Anti-sigmaB factor antagonist and an antibody Fv: a residue-by-residue design review

The most distinctive residue of this site is a serine at the head of a helix, just after an exposed loop that reads proline, phenylalanine, valine, aspartate. It belongs to an anti-sigmaB factor antagonist from Bacillaceae, and both chains of the antibody reach it. Every pose and every change in binding below is computed, read from how favorably a structure prediction model rates each variant's interface; nothing is measured.

Target sequence: MFLYELAKNGQNVDVYFKGDLDIEATEAMEAMFQEIRCFHTVSFDLSAVPFVDSTGIGLLVHFIDALKEDGKQVMIFGIQPEVNEVFRIVQLEEILGVPMFCQSRGDQLE
Starting Fv, heavy chain then light chain: VH: QVQLQQSGPDVVRPGVSVKISCKGSGYNFTYSFMHWVKQSHAKSLEWIGVIFPKSGVAKYNQKFKGKAAITVDKSSSTAYLELARLTSEDSAIYYCASFEIYKPTEYWGQGTSVTVSS VL: DIVLTQSPATLSVTPGDSVSLSCRASQTISKSLHWYQQKSHESPRLLIKYASLRDSGIPSRFSGSGSGTDFTLSINSVETEDFGMYFCQQGRGSVYTFGAGTKLELK

Folding the sequences together gives this model.
């Protein structure tokens, strides 16, 4: 099951994903997108996401593009090695134009 | 209507190379994963590798490193598989298969037969 | 590297029989397991995606189950057009692996 939790701070929100990033993440990502529309800066933490497939890549691209079109600043943290290999094939950082980090949200801020 | 159209059959001698084409139409070729698959003896399927046309980055099955080279020409929406130093073990049907990320649907080409005969 | 092991290698059945085909992964692939049918002289045809979701136009007699490492394709009341090869494929990390296949043939 794919889940998310929010940590809200003023105009900023941290979104912590948990589970596999595949077709079954669709409904949770739709709900997440609607819930975070009022924030300006969004960080996604993928530290608890061990798995991605091609459908999951499509979901990620779709929703991050929509957030950027809505004028938000977006960053991605906690990218695990196997997930990062898929991000490398796609060159996802270049396609999306958002900062991406292997360290988790907490580690990066320190 | 989506179509993956592969080049026609090749009959070649051992030691040469062959280049197979796969032209995609009717879908978002640039934002897709394009896979190549070998089928020997009409039954077993082996994944050769994948390329993402937008990035031009390929990843290969270790077994096919040094044998296969996967490339794309985005302007013609065509992917290529080049097989080097052919032997009789390379005789097979080769399929392209594409996964479009914005509409998560997979498409298969009709297959290209390669026969290596001396 | 992920290995998919299909069993049995061959199923000999009479039309109307119900059968189950097994696919086992050497490590977890979550639900990223897909089932294909291939008849003689045709391209592979996707039947079941993500372990249990029928592709468009696939008859309801085909169903899939499983998650993690153990997966099953079930065919209720086999029809004569169902004979052929069945193979599983995993897509973890956008990398494909295929099982060796199960041949479904007339007894």
């Amino acid at each position: 099951m794919f889940l998310y939790e929010l940590a809200k701070n003023g105009q900023n929100v941290d979104v912590y994903f948990k589970g596999d990033l595949d077709i079954e993440a669709t409904e949770a990502m739709e709900a997440m997108f609607q819930e975070i529309r009022c924030f300006h800066t969004v960080s996604f933490d993928l530290s608890a996401v061990p798995f991605v497939d091609s459908t999951g890549i499509g979901l990620l691209v779709h929703f991050i593009d929509a957030l950027k079109e809505d004028g938000k600043q977006v960053m991605i943290f906690g990218i695990q090695p196997e997930v990062n290999e898929v991000f490398r094939i796609v060159q996802l950082e270049e396609i999306l134009g958002v900062p991406m980090f292997c360290q988790s949200r907490g580690d990066q801020l320190e | 209507q989506v179509q993956l159209q592969q080049s026609g059959p090749d009959v070649v001698r051992p030691g040469v190379s062959v280049k197979i084409s796969c032209k995609g139409s009717g879908y978002n070729f640039t934002y897709s994963f394009m896979h190549w698959v070998k089928q020997s003896h009409a039954k077993s399927l082996e994944w050769i590798g994948v390329i993402f046309p937008k990035s031009g980055v390929a990843k290969y099955n270790q077994k096919f490193k040094g044998k296969a080279a996967i490339t794309v020409d985005k302007s013609s929406s065509t992917a290529y598989l080049e097989l080097a130093r052919l032997t009789s073990e390379d005789s097979a049907i080769y399929y392209c298969a594409s996964f479009e990320i914005y509409k998560p649907t997979e498409y298969w080409g009709q297959g290209t037969s390669v026969t290596v005969s001396s | 590297d992920i290995v998919l092991t299909q069993s049995p290698a061959t199923l000999s059945v009479t039309p109307g029989d119900s059968v189950s085909l097994s696919c086992r992964a050497s490590q977890t692939i979550s639900k990223s397991l897909h089932w294909y049918q291939q008849k003689s002289h045709e391209s592979p045809r996707l039947l079941i995606k993500y372990a249990s979701l029928r592709d468009s136009g696939i008859p309801s007699r085909f169903s899939g189950s499983g998650s993690g490492t153990d997966f099953t394709l079930s065919i209720n009341s086999v029809e004569t057009e169902d004979f052929g090869m069945y193979f599983c494929q995993q897509g973890r990390g956008s990398v494909y692996t295929f099982g060796a296949g199960t041949k479904l043939e007339l007894k």

Numbering runs sequentially along each chain. Binder residues carry the prefix HC or LC; residues without one belong to the target.

The serine is Ser54. In the starting pose HC Phe33 and HC Phe99 pack against it, and LC Ser94 hydrogen-bonds to it. To one side, the heavy chain's second loop covers the helix residues Ile89, Val90 and Ile95, with HC Lys59 paired to Glu85. To the other, the light chain faces Ile23, Glu24 and the loop from Pro50 to Asp53. Each mutant is compared with the template, the best design so far, and replaces it only if predicted to bind better.

Mutant 1. The mutation is HC Phe52Ile, in the second heavy loop, and predicted binding is greatly reduced. In the template, HC Phe52 packs on Ile89, Val90 and Ile95. The isoleucine has no reliably placed contacts. A likely reason is that a smaller, non-aromatic side chain covers this greasy patch less fully. The template stays.

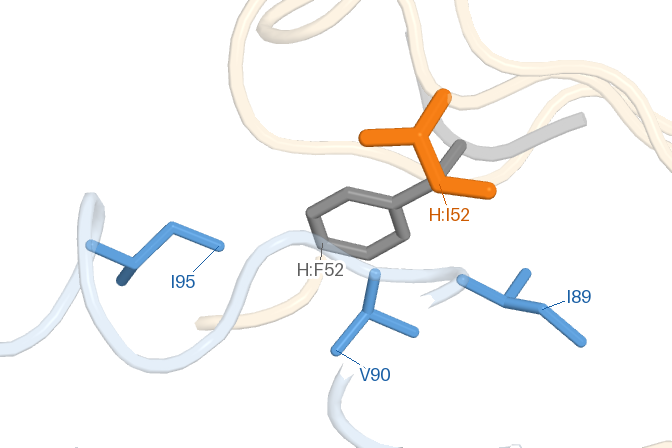
HC Phe52Ile beside Ile89, Val90 and Ile95, with the old side chain gray, the new one orange and the target's residues blue. In every panel, a dashed line is a polar contact in that particular model; some don't hold up in repeat predictions, and the text doesn't count them.

Mutant 2. HC Tyr31Ile and HC Phe99Ile are made together, and the pair is a poorer predicted binder. HC Tyr31 packs on Ile95, while HC Phe99 packs on Ser54 and Thr55. Afterwards HC Ile31 holds no steady contact and HC Ile99 only grazes Ser54. Losing two broad aromatic rings probably costs surface coverage, but the pair cannot say which matters more. The template stays.

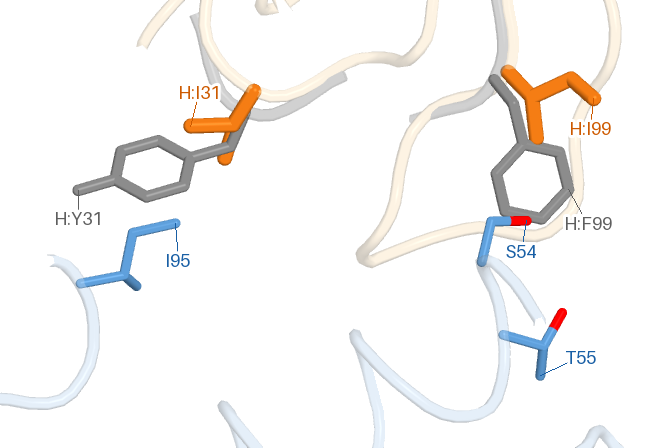
HC Tyr31Ile and HC Phe99Ile, with Ser54, Thr55 and Ile95.

Mutant 3. With LC Ser94Ile, in the third light loop, the design is predicted to bind better. LC Ser94 offers a hydrogen bond to Ser54; LC Ile94 gives that up and packs on Asp53 and Val86 instead. The larger nonpolar side chain probably gains more from Val86 than the small polar one did from Ser54. HC Val57 loses its contact with Gln91, yet the balance is favorable. This mutant becomes the template.

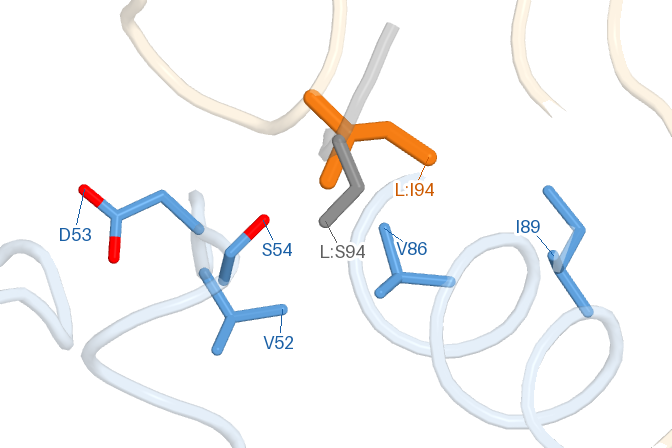
LC Ser94Ile, with Val52, Asp53, Ser54, Val86 and Ile89.

Mutant 4. LC Ser32Lys places a positive charge in the first light loop, and predicted affinity falls. The serine merely brushes Asp22. The lysine does far more on paper, forming salt bridges with Asp20 and Asp22 and packing on Asp20 and Phe51. However, LC Arg92 loses its own salt bridge with Asp20, and HC Phe52 loses Ile89. The new charge seems to compete with the arginine for the same acidic patch. The template stays.

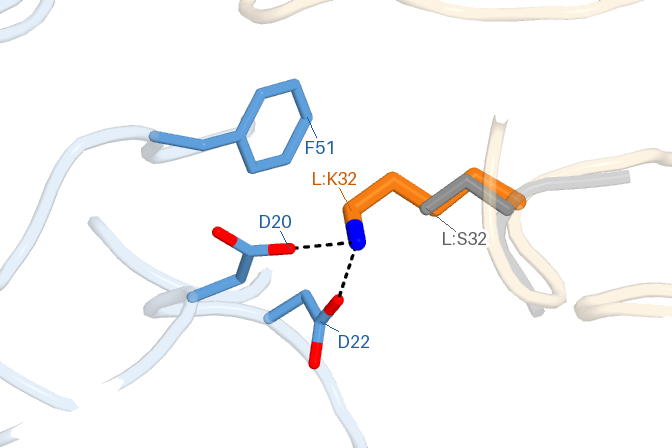
LC Ser32Lys, with Asp20, Asp22 and Phe51.

Mutant 5. HC Val57Ile and LC Tyr96Pro arrive together, and predicted binding is improved. HC Val57 packs on Ile89; HC Ile57 reaches Arg88, Ile89 and Gln91, as its extra carbon might allow. Position 96 has no steady target contact before or after. Elsewhere HC Ile101 now packs on Ser54 and Gly58, and HC Pro104 on Ile23, while HC Phe99 lets go of Ser54. The two mutations' shares cannot be separated. This mutant becomes the template.

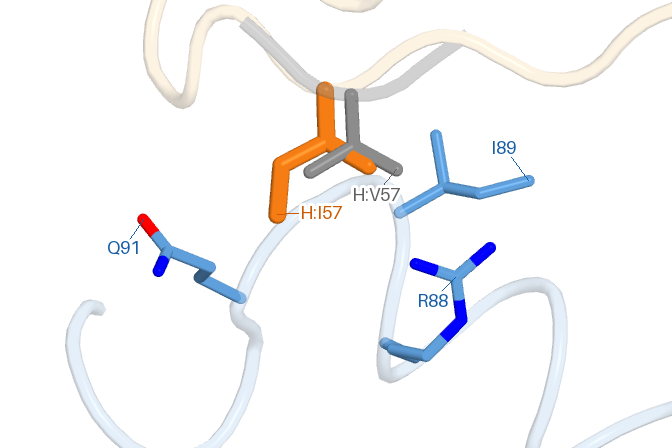
HC Val57Ile, with Arg88, Ile89 and Gln91.

Mutant 6. HC Ile57Val and LC Ile94Ser return two positions to their starting residues, and the result is predicted to bind much worse. HC Val57 keeps Ile89 but drops Arg88 and Gln91; LC Ser94 finds no steady partner. HC Ile101 also leaves Ser54 and Gly58. New contacts from HC Phe52, LC Tyr50 and LC Leu53 do not make up for this. Less nonpolar surface at both positions is a plausible cause, though their effects remain mixed. The template stays.

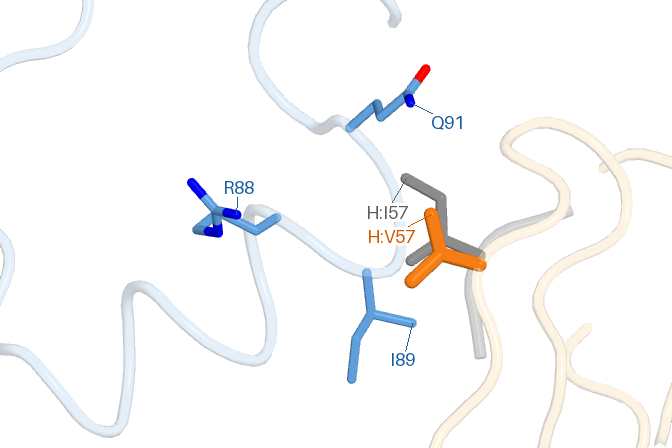
HC Ile57Val, with Arg88, Ile89 and Gln91.

Mutant 7. HC Ile101Leu and LC Ile94Val are both conservative swaps, but predicted affinity falls steeply. HC Ile101 packs on Ser54, Ile57 and Gly58, whereas HC Leu101 retains only Ile57. LC Val94 gives up Asp53 and Val86 for a light touch on Glu82. The salt bridge from HC Lys59 to Glu85 disappears too. The site appears sensitive to nonpolar shape, not just greasiness, but neither swap can be blamed alone. The template stays.

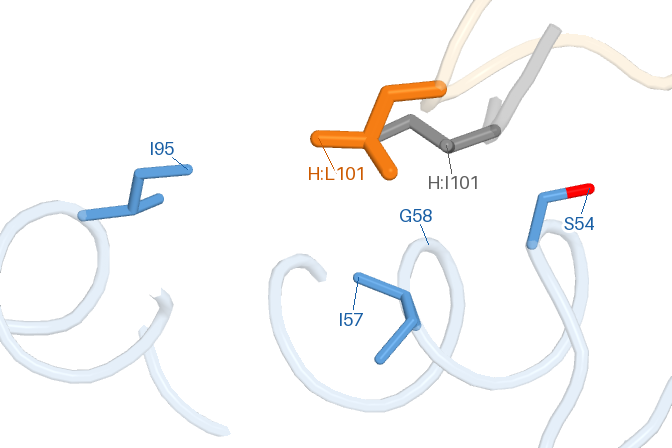
HC Ile101Leu, with Ser54, Ile57, Gly58 and Ile95.

Mutant 8. LC Gly93Met is a much poorer predicted binder. The glycine lies close to Phe51, Val52 and Asp53, touching each lightly. The methionine has no steady contact, and HC Ile101, HC Pro104 and LC Arg92 each lose one. There is probably too little room here for a long side chain. The template stays.

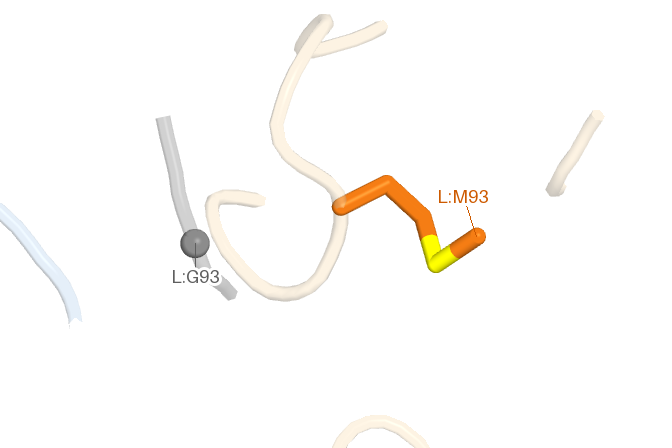
LC Gly93Met, with the old binder laid onto the new pose and no target residue close enough to be drawn.

Mutant 9. HC Tyr102Met, in the third heavy loop, sharply reduces predicted binding. HC Tyr102 packs on Gly58 and Val61; HC Met102 keeps only Val61. Across the interface, the salt bridge between LC Lys31 and Glu24 is lost as well. The flat aromatic ring probably suits the glycine surface better than a flexible chain does. The template stays.

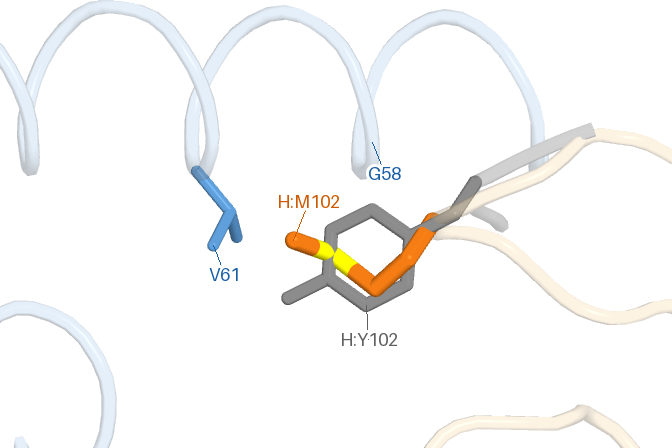
HC Tyr102Met, with Gly58 and Val61.

Mutant 10. HC Ser55Gly and HC Lys59Glu change two neighbors in the second heavy loop, and the pair is predicted to bind far worse. The side chain of HC Ser55 hydrogen-bonds to the backbone of Ile89, which glycine, having no side chain, cannot do. HC Lys59 pairs with Glu85; HC Glu59 sets a like charge near it. Repulsion is a likely contributor, but the pair does not apportion the loss. The template stays.

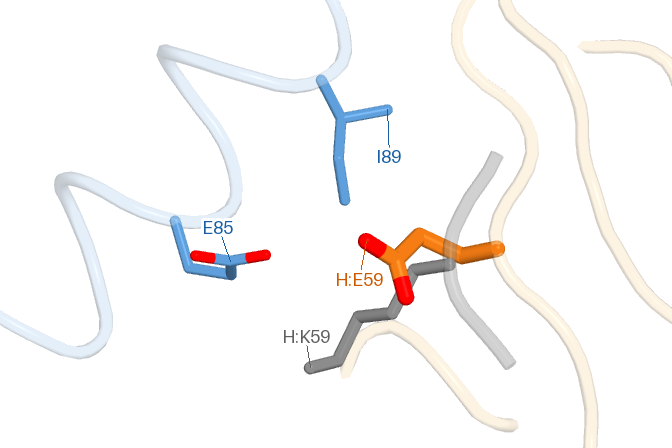
HC Lys59Glu, with Glu85 and Ile89.

Mutant 11. HC Phe99Ile is tried alone, and predicted binding is essentially unchanged. In this template HC Phe99 only skims Ser54, and HC Ile99 does the same. With so little contact at stake, the ring seems dispensable here. The template stays.

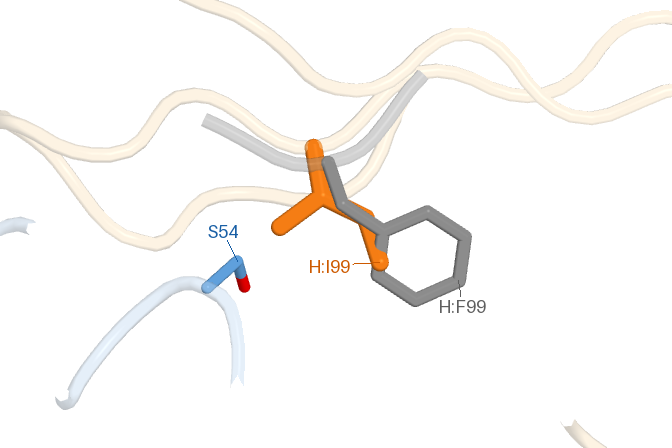
HC Phe99Ile, with Ser54.

Mutant 12. HC Ser55Phe and LC Arg92Asp leave a design that is predicted to bind far worse. HC Ser55 hydrogen-bonds to the backbone of Ile89 and packs on Gln91; LC Arg92 packs on Phe51 and pairs with Asp20. Neither replacement is placed reliably. Phenylalanine cannot make the serine's hydrogen bond, and aspartate puts a negative charge near an acidic patch, so either could do harm. The template stays.

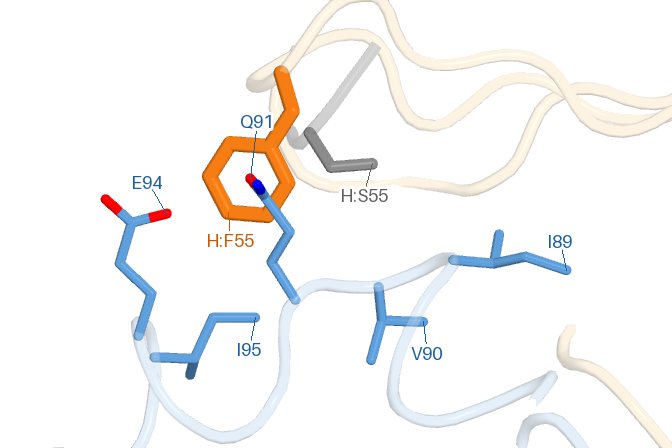
HC Ser55Phe laid onto the earlier design's pose, with Ile89, Val90, Gln91, Glu94 and Ile95.

Mutant 13. HC Lys59Asn and LC Tyr50His are combined, and predicted affinity drops heavily. HC Asn59 still packs on Ile89 but has no charge to offer Glu85. LC His50 keeps Asp22 and Ile23 and adds Glu24, yet loses the tyrosine's hydrogen bond to Asp53. The whole pose shifts, so the missing salt bridge is only one probable part of the explanation. The template stays.

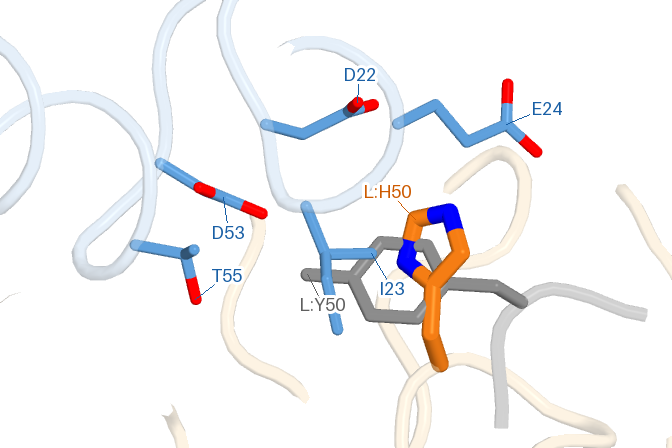
LC Tyr50His, with Asp22, Ile23, Glu24, Asp53 and Thr55.

Mutant 14. HC Phe52Tyr adds a single hydroxyl, and the result is a far poorer predicted binder. HC Phe52 packs on Ile89 and Val90; the tyrosine is not placed with any confidence. A polar group is probably unwelcome against this nonpolar surface. The template stays.

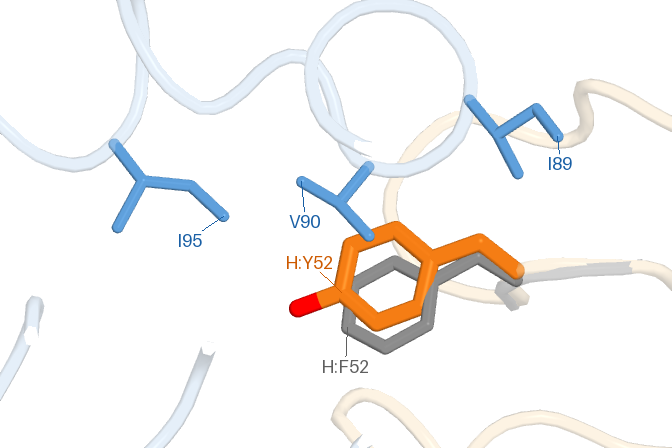
HC Phe52Tyr laid onto the earlier design's pose, with Ile89, Val90 and Ile95.

Mutant 15. LC Gly93Ile is also predicted to bind much worse. Unlike the glycine, the isoleucine packs on Asp53 and Val86. Even so, LC Arg92 swaps Asp20 for Glu82, and HC Ile101 loses Gly58. The bulk seems to disturb its neighbors more than its own contacts repay. The template stays.

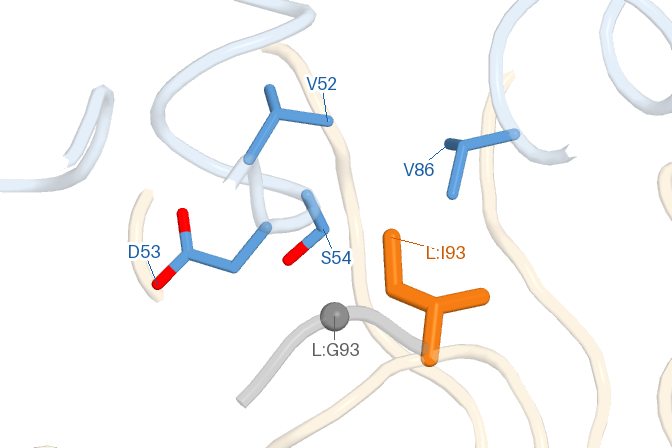
LC Gly93Ile, with the old binder laid onto the new pose and Val52, Asp53, Ser54 and Val86 drawn.

Mutant 16. With HC Ile101Asn, predicted binding is greatly reduced. HC Ile101 packs on Ser54, Ile57 and Gly58, while the asparagine has no dependable placement. A polar side chain is likely a poor match for a nonpolar contact. The template stays.

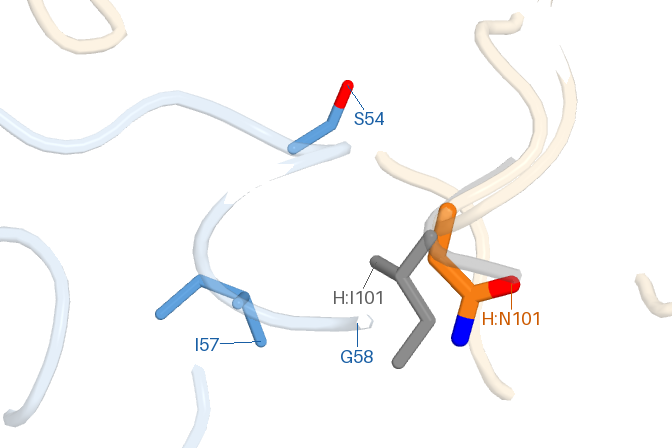
HC Ile101Asn laid onto the earlier design's pose, with Ser54, Ile57 and Gly58.

Mutant 17. HC Phe33Leu and LC Gly91Trp together make a far poorer predicted binder. HC Phe33 packs on Ser54 and Val90, and LC Gly91 lightly touches Asp53. Neither new side chain is confidently positioned. Losing an aromatic ring and adding a very large one could each be costly, and the contacts do not separate them. The template stays.

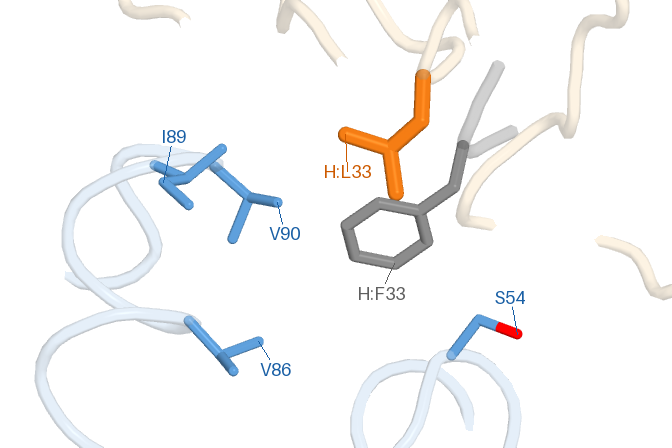
HC Phe33Leu, with Ser54, Val86, Ile89 and Val90.

Mutant 18. HC Ile57Leu and LC Tyr50Phe are the mutations, and the pair is predicted to bind worse. HC Leu57 holds Ile89 and Gln91 but misses Arg88. LC Phe50 still packs on Asp22 and Ile23, but without a hydroxyl it cannot keep the hydrogen bond to Asp53. Either loss may contribute. The template stays.

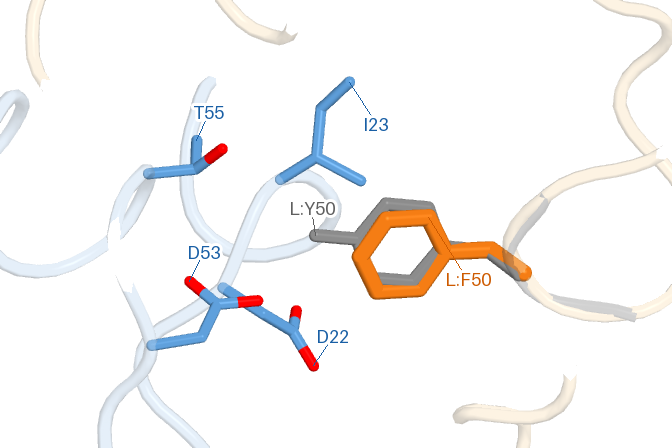
LC Tyr50Phe, with Asp22, Ile23, Asp53 and Thr55.

The best design overall is therefore mutant 5, carrying HC Val57Ile, LC Ser94Ile and LC Tyr96Pro. It is predicted to bind far better than the starting Fv.

Final Fv, heavy chain then light chain: VH: QVQLQQSGPDVVRPGVSVKISCKGSGYNFTYSFMHWVKQSHAKSLEWIGVIFPKSGIAKYNQKFKGKAAITVDKSSSTAYLELARLTSEDSAIYYCASFEIYKPTEYWGQGTSVTVSS VL: DIVLTQSPATLSVTPGDSVSLSCRASQTISKSLHWYQQKSHESPRLLIKYASLRDSGIPSRFSGSGSGTDFTLSINSVETEDFGMYFCQQGRGIVPTFGAGTKLELK

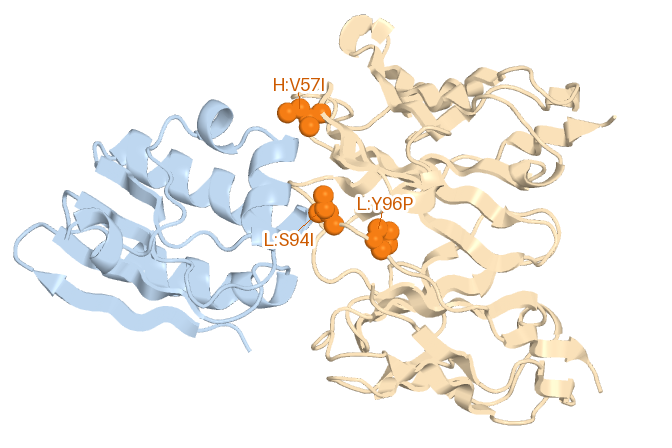
The whole final complex, target pale blue and binder pale orange, with the side chains that differ from the start as orange spheres.

What this target wants from a binder, as far as the predictions favor anything, is a nonpolar core framed by well-placed charges. Over Ile89 and Val90, HC 52 should stay phenylalanine: both isoleucine and tyrosine fare far worse. HC 101 favors isoleucine against Ser54, Ile57 and Gly58; asparagine fails alone, and leucine fails in a pair. HC 102 favors tyrosine over methionine beside Gly58 and Val61. LC 94 favors isoleucine over serine near Val86, and LC 93 favors glycine, since both larger residues tried there do badly.

Other lessons rest on paired mutations and deserve more caution. Isoleucine at HC 57, lysine at HC 59 facing Glu85, serine at HC 55, phenylalanine at HC 33, tyrosine at LC 50 and arginine at LC 92 near Asp20 all look worth keeping. HC 99 tolerates isoleucine in the later template, and the value of LC Pro96 is unresolved. Best avoided are negative charge facing Glu85 or the Asp20 patch, an extra lysine at LC 32 that competes with LC Arg92, and polar groups against the Ile89 and Val90 surface.